# Designing a minibinder for a bacterial Bro-N domain protein

The target is a bacterial Bro-N domain-containing protein. Its binding site is mostly strands, bordered by loops and a stretch of helix.

Target sequence: MNEIEIYKSPDNKIELQVNLENETVWLSQKQMAELFDKDSNTIGLHLKNIYSEQELIEKSTTEFFSVVQTEGKRKVTRNIKYFNLDAIISVGYRVNSKRGTQFRQWATQRLKDYPANFKTAA

The starting binder, 78 residues long: DKREFVSQKPFKGKGFLLLEEDKEKKTYSFQIVSKKGTEPLTVPADKIKSIKDFKKYLKENPKEMKKYKKRLEELANQ

Folding the sequences together gives this model.
């Protein structure tokens, strides 16, 4: 059974494609800010609290990836910290925004359909 | 700075394809991202004006998807 689940933001600006069996989604702090329509600093505070409260373990929910970014007319490669689906969901339950609400509704439905996918978050 | 996240397609823990939008130019950019390296990709800019166009391009070009998967594996293993 090859399950690909799709989350679409309410304004259709962002789409996540998730294979829930063997794959995870990775987002940077800035990308989570865009997903949830919040300031990046607000997302950073949620992440800090998630890890300081030991809701998740940072080493198991983060990874560094090299990404090309455009600064003016130059392309620059940067090593960026990304957060996996568990961290994204935890941030989603902390944000207060329309996008946060829609994401939580999507995530809750996925929990009902595929309970094993959220074991590590619980 | 004006690039915004649009979408990604993960490849079994090796990395992902990243799609971003340049809001000023109203164009899309595409790159392969792995833990050990990244590579910007050239896609038909005249054919990709939305997430829907991007998904259609990948579906209609399985040879390109196979090439992207192979390239991602090469980047991940360098």

Every structure and outcome here is computed, and none has been checked by experiment. Each variant is built from and compared with the current lead, initially the starting binder. Residues belong to the binder unless marked as the target's.

## The sheet and its loops

D1F and K12R alter loop residues that graze target T70 and E23, while F16Y alters a strand residue resting on target W26, F65 and Y82. Is this a predicted gain, loss or neutral change? A loss. No reliable pose emerges, and the cause cannot be assigned to one substitution.

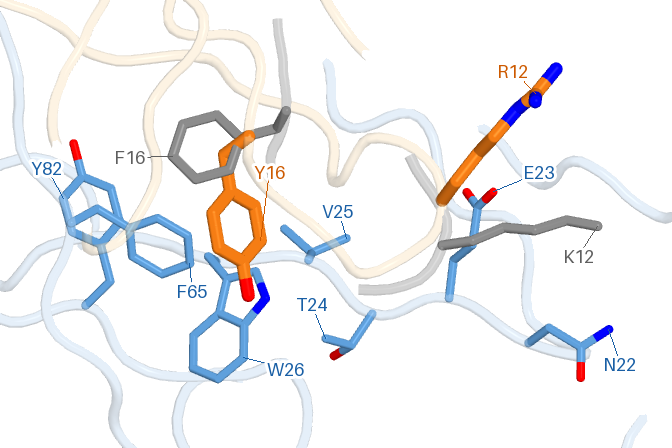
F16Y and K12R near target E23, W26, F65 and Y82, overlaid on the earlier pose, with old side chains gray, new ones orange and target residues blue. Dashes in these pictures mark polar contacts in a single prediction; the text counts only contacts that most of the models share.

Q31, on the third strand, lies against target V68 and hydrogen-bonds to its backbone. Is Q31M predicted to strengthen or weaken binding? To weaken it, leaving the pose uncertain. Methionine is similar in size but lacks the amide that probably secures this contact.

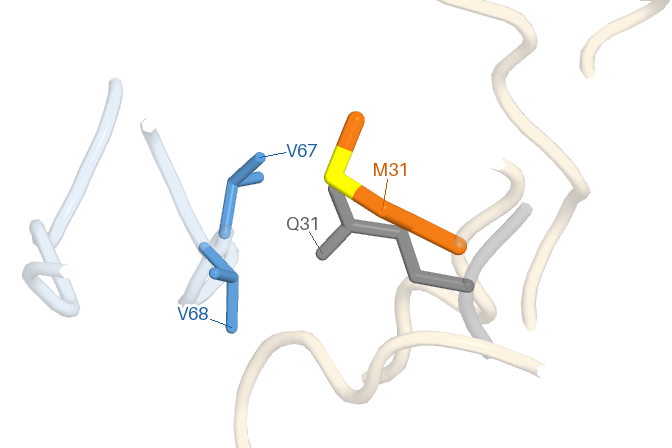
Q31M beside target V67 and V68, overlaid on the earlier pose.

On the first strand, E4 leans on target E34, K9 has no stable partner, and P10 brushes target Q17, E23 and T24. On the second, L18 skims target Q31, V67 and Y82. Is combining E4Q, K9R, P10T and L18Q neutral for predicted binding? No, it is beneficial, and this becomes the current lead.

Q4 eases away from target E34, R9 forms a salt bridge with target E23, and Q18 hydrogen-bonds to target Q31. T10 pairs backbones with target Q17 and hydrogen-bonds to target E23 and T24. Threonine supplies the backbone NH that proline lacks, which plausibly extends the strand pairing, though the four substitutions share the credit.

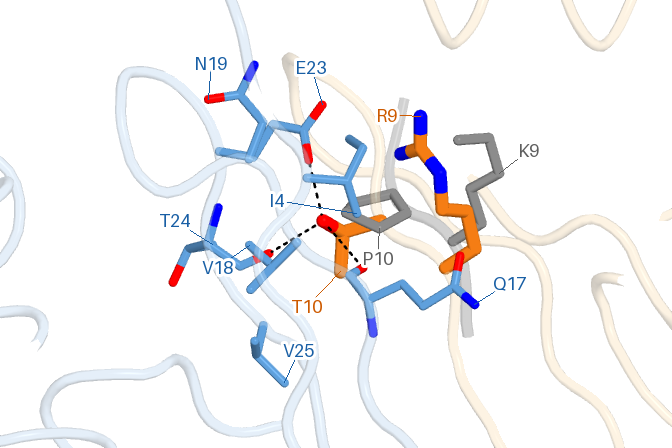
P10T and K9R among target I4, Q17, V18, E23 and T24.

Loop residue F11 grazes target E23, strand residue V33 rests on target F65, and loop residue K35 forms a salt bridge with target E63. How is a variant with F11R, V33I and K35R expected to bind? Far more weakly, with no dependable pose. Even the two conservative substitutions add bulk, but the contacts do not identify a cause.

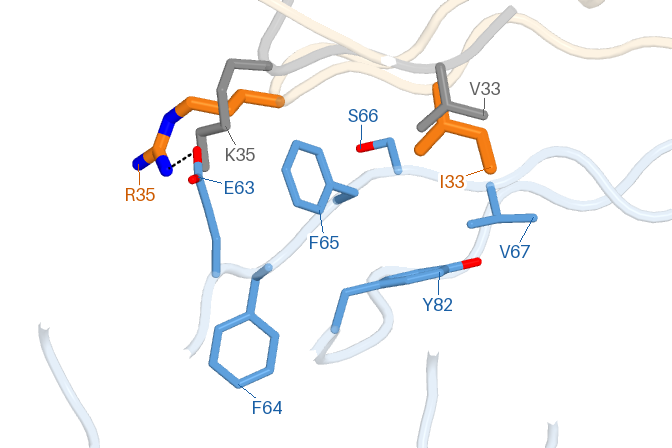
K35R and V33I near target E63, F65 and V67.

## The second helix and fourth strand

M65, in the second helix, makes no lasting target contact. What is the predicted effect of M65D? Negative. D65 makes none either, and I51 loses its packing on target Q17, so any effect is presumably indirect.

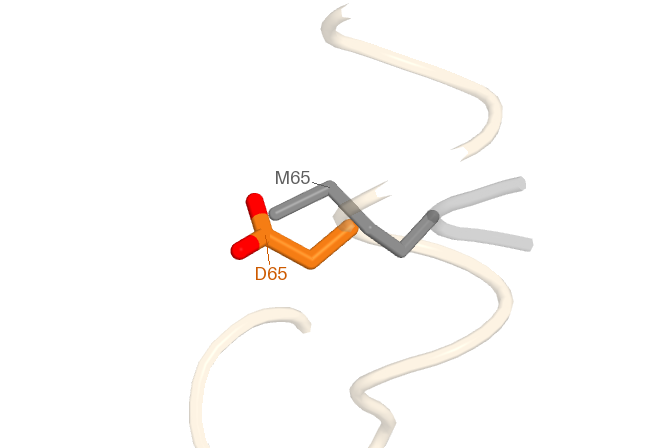
M65D, with the old binder overlaid on the new pose and no target residue close enough to draw.

S7 on the first strand touches target E15, T38 on the fourth touches target V67, and M65 touches nothing on the target. Do S7A, T38G and M65D give a predicted gain, loss or neither? A gain, and all three carry forward.

A7 keeps its contact, G38 only brushes target V68, and D65 stays clear. New hydrogen bonds join T10 to the backbone of target N19, and Q18 to target Y82. Since M65D alone is unfavorable, the smaller residues at 7 and 38 may be what helps, perhaps by letting the strands settle.

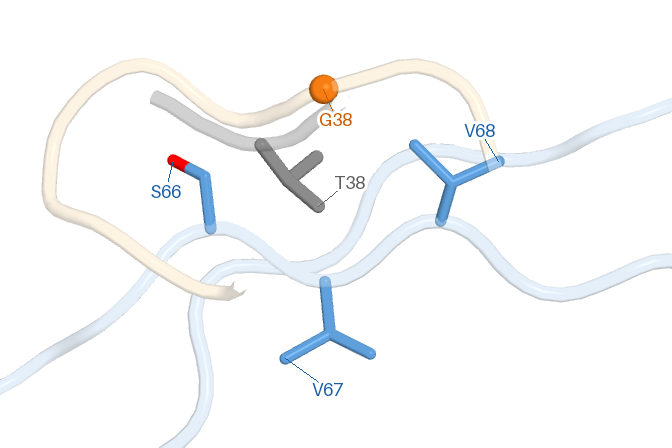
T38G beside target S66, V67 and V68.

## The margins of the interface

Loop residues K2 and F11 graze target T70–G72 and E23 respectively, and strand residue E20 grazes target Q31. Are K2R, F11P and E20H predicted to strengthen or weaken binding? To weaken it greatly, with no convincing pose. Proline could distort the loop, but such light contacts explain little.

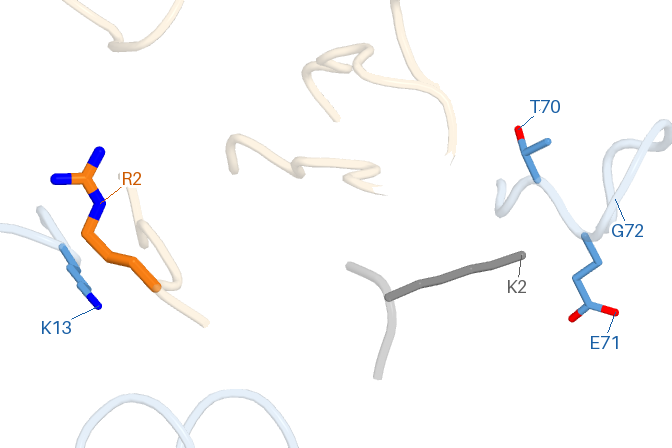
K2R near target T70, E71 and G72, overlaid on the earlier pose.

In the loops, F11 skims target E23, K14 forms a salt bridge with target E63, and K23 sits near the like-charged target K13. Q31 holds target V67 and V68. Is combining F11I, K14L, K23R and Q31R predicted to be neutral? No, it is severely detrimental, and the pose is unreliable. Leucine cannot keep the salt bridge and arginine may fit poorly in place of glutamine, so several causes are plausible.

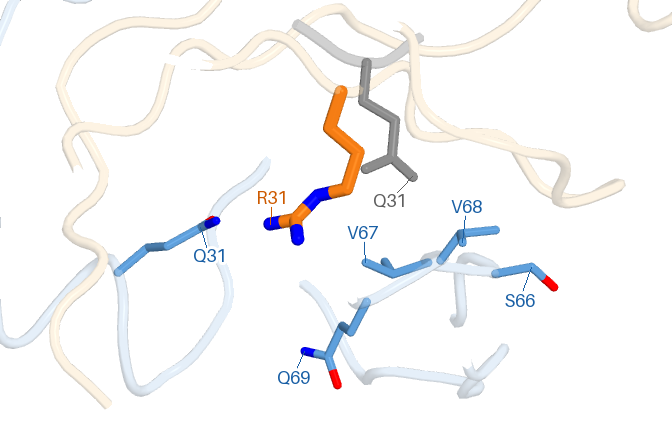
Q31R near target S66, V67, V68 and Q69.

E21, on the second strand, has no steady target partner. How is the E21Y variant expected to bind? More tightly, making it the current lead.

Y21 has no steady partner either, so the benefit seems indirect. Hydrogen bonds form from R3 to target Q69, from the F11 backbone to target E23, and between the backbones of G38 and target S66. Meanwhile S34 and K35 lose their bonds to target S66, and Q18 its bond to target Y82.

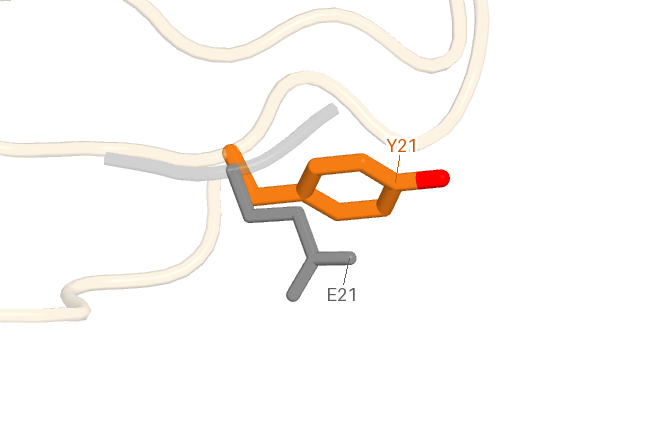
E21Y, with no target residue close enough to draw.

## The face of the sheet and the first helix

R9 lies against target I4 and Q17, and F16 against the aromatic trio of target W26, F65 and Y82. Q31 holds target V67 and V68, and G38 pairs with target S66. What is the predicted effect of R9I, F16M, Q31F and G38T? Strongly negative.

M16 still reaches the trio, but I9 loses target I4, F31 has no stable contact, and T38 loses the backbone pairing. Position 31 again appears to need its amide, although it is not isolated here.

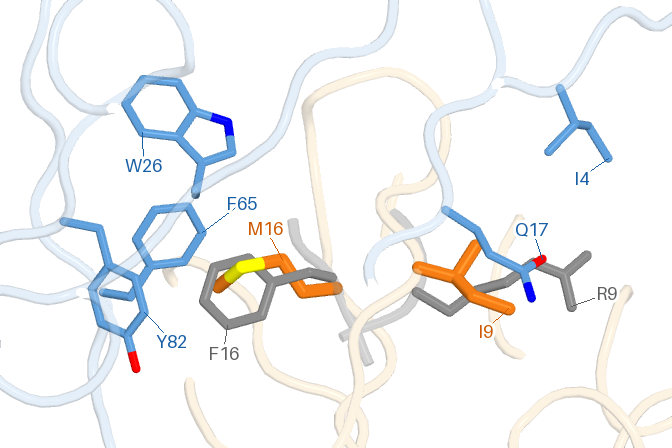
F16M and R9I with target I4, Q17, W26, F65 and Y82.

F5, on the first strand, nestles among target I14, L16, L27 and Q31. K12 bonds through its backbone to target E23, F16 meets the trio, and Q18 bonds to target Q31. Are F5I, K12G, F16M and Q18L a predicted gain, loss or neither? A large loss.

I5 keeps only target Q31, M16 loses target W26, and both G12 and L18 lose their hydrogen bonds. Isoleucine probably cannot fill the hydrophobic patch as the ring does.

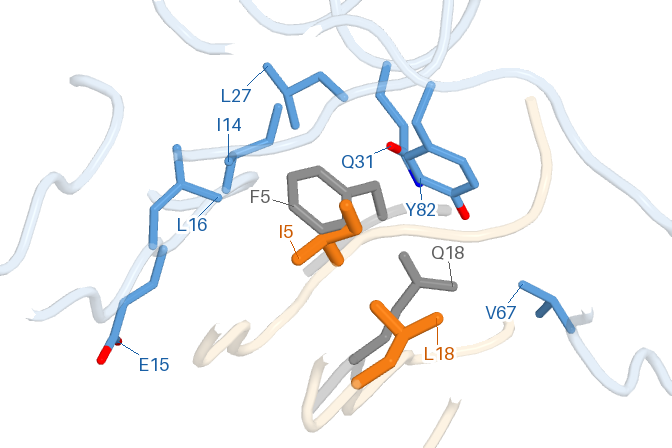
F5I and Q18L near target I14, L16, L27, Q31, V67 and Y82.

Q8 pairs with target E15 and Q17 and hydrogen-bonds to the backbone of target W26. The F11 backbone bonds to target E23, and I51, in the first helix, rests on target Q17. Are Q8R, F11Q and I51A predicted to strengthen or weaken binding? To weaken it sharply, with no trustworthy pose. Arginine may crowd the paired strands, while alanine offers less packing surface.

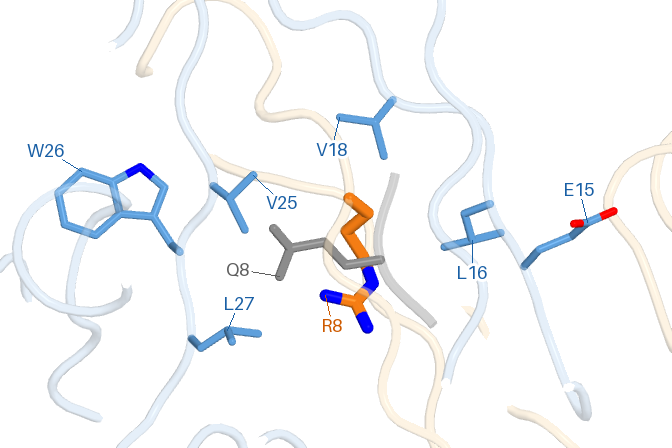
Q8R near target E15, L16, V18, W26 and L27.

V6 pairs backbones with target E15, R9 touches target I4 and Q17, and F16 meets the trio. Is combining V6T, R9I and F16M predicted to be neutral? No, it is highly detrimental.

T6 keeps its pairing, but I9 only brushes target Q17, M16 loses target Y82, and T10 loses its pairing with target Q17. Both sides of the interface seem to loosen.

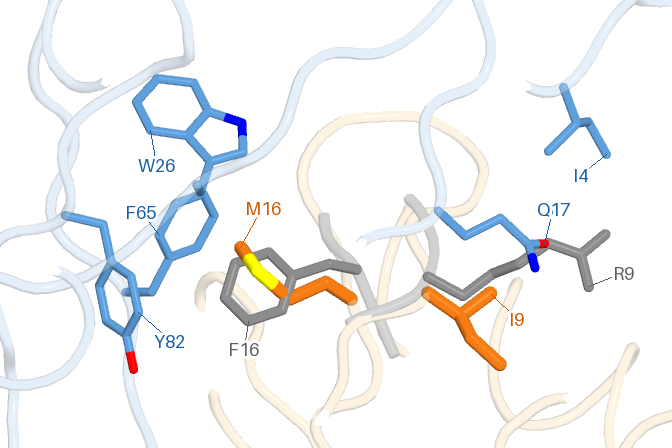
F16M and R9I beside target I4, Q17, W26, F65 and Y82.

F16L alone replaces the ring that rests on the trio. How is this variant expected to bind? Far more weakly.

L16 still touches all three residues, while R3 loses its hydrogen bond to target Q69 and T10 one to target Q17. Hydrophobic contact alone seems insufficient, and phenylalanine's flat ring probably fits these aromatic neighbors better.

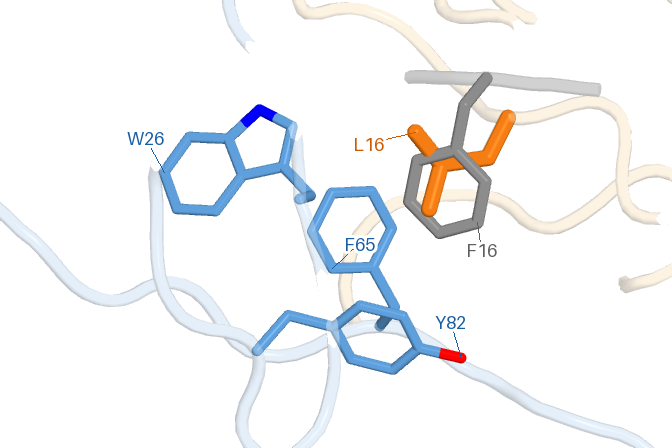
F16L against target W26, F65 and Y82.

D1 forms a salt bridge with target K30, strand residue G15 skims target W26 and F65, and I51 rests on target Q17. What is the predicted effect of D1Y, G15I and I51V? Neutral, so the current lead stays.

Y1 and I15 make no lasting contact, while V51 keeps target Q17. The terminal salt bridge looks dispensable, unless the restored bond from Q18 to target Y82 compensates.

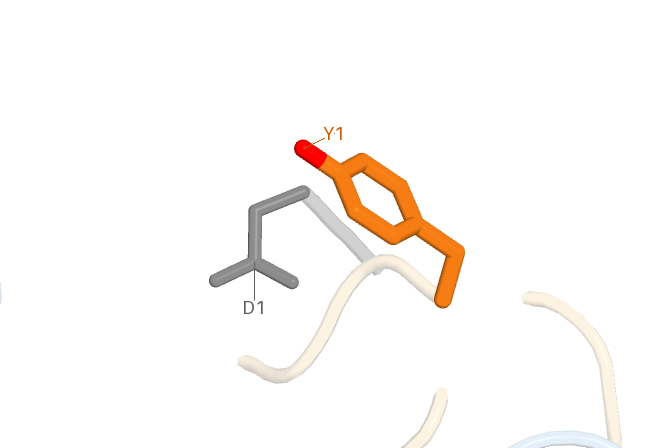
D1Y, with the old binder overlaid on the new pose and no target residue close enough to draw.

On the second strand, F16 meets the trio, E20 grazes target Q31, and D22 has no steady partner, while helix residue I51 touches target Q17. Are F16N, E20D, D22E and I51Y a predicted gain, loss or neither? A large loss.

D20 loses contact, E22 brushes target T70, and Y51 retains target Q17. N16 trades the aromatic packing for a hydrogen bond to the backbone of target W26, probably a poor exchange.

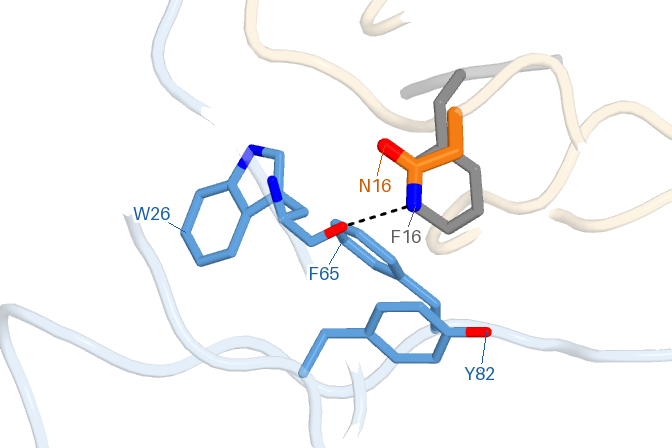
F16N with target W26, F65 and Y82.

## The whole interface

The best design carries E4Q, S7A, K9R, P10T, L18Q, E21Y, T38G and M65D. It has a confidently modelled interface and is predicted to bind far better than the starting binder.

Its sequence: DKRQFVAQRTFKGKGFLQLEYDKEKKTYSFQIVSKKGGEPLTVPADKIKSIKDFKKYLKENPKEDKKYKKRLEELANQ

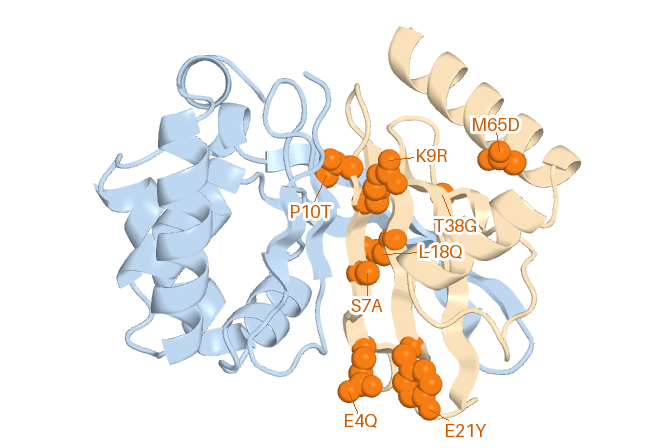
The final complex, with the target pale blue, the binder pale orange and side chains that differ from the start as orange spheres.

The predictions favor a first strand that pairs with target E15 and Q17 through V6, Q8 and T10, with threonine rather than proline at 10. The strongest side-chain evidence supports phenylalanine at 16 against target W26, F65 and Y82, and glutamine at 31 bonding to the backbone of target V68. Tyrosine at 21 is also favored, apparently indirectly.

Combined substitutions suggest, less firmly, phenylalanine at 5 for the hydrophobic patch, arginine at 9, glutamine at 8 and 18, glycine at 38, and lysines at 14 and 35 facing target E63. Above all, the predictions argue against giving up the ring at 16 or the amide at 31, even for a residue of similar size.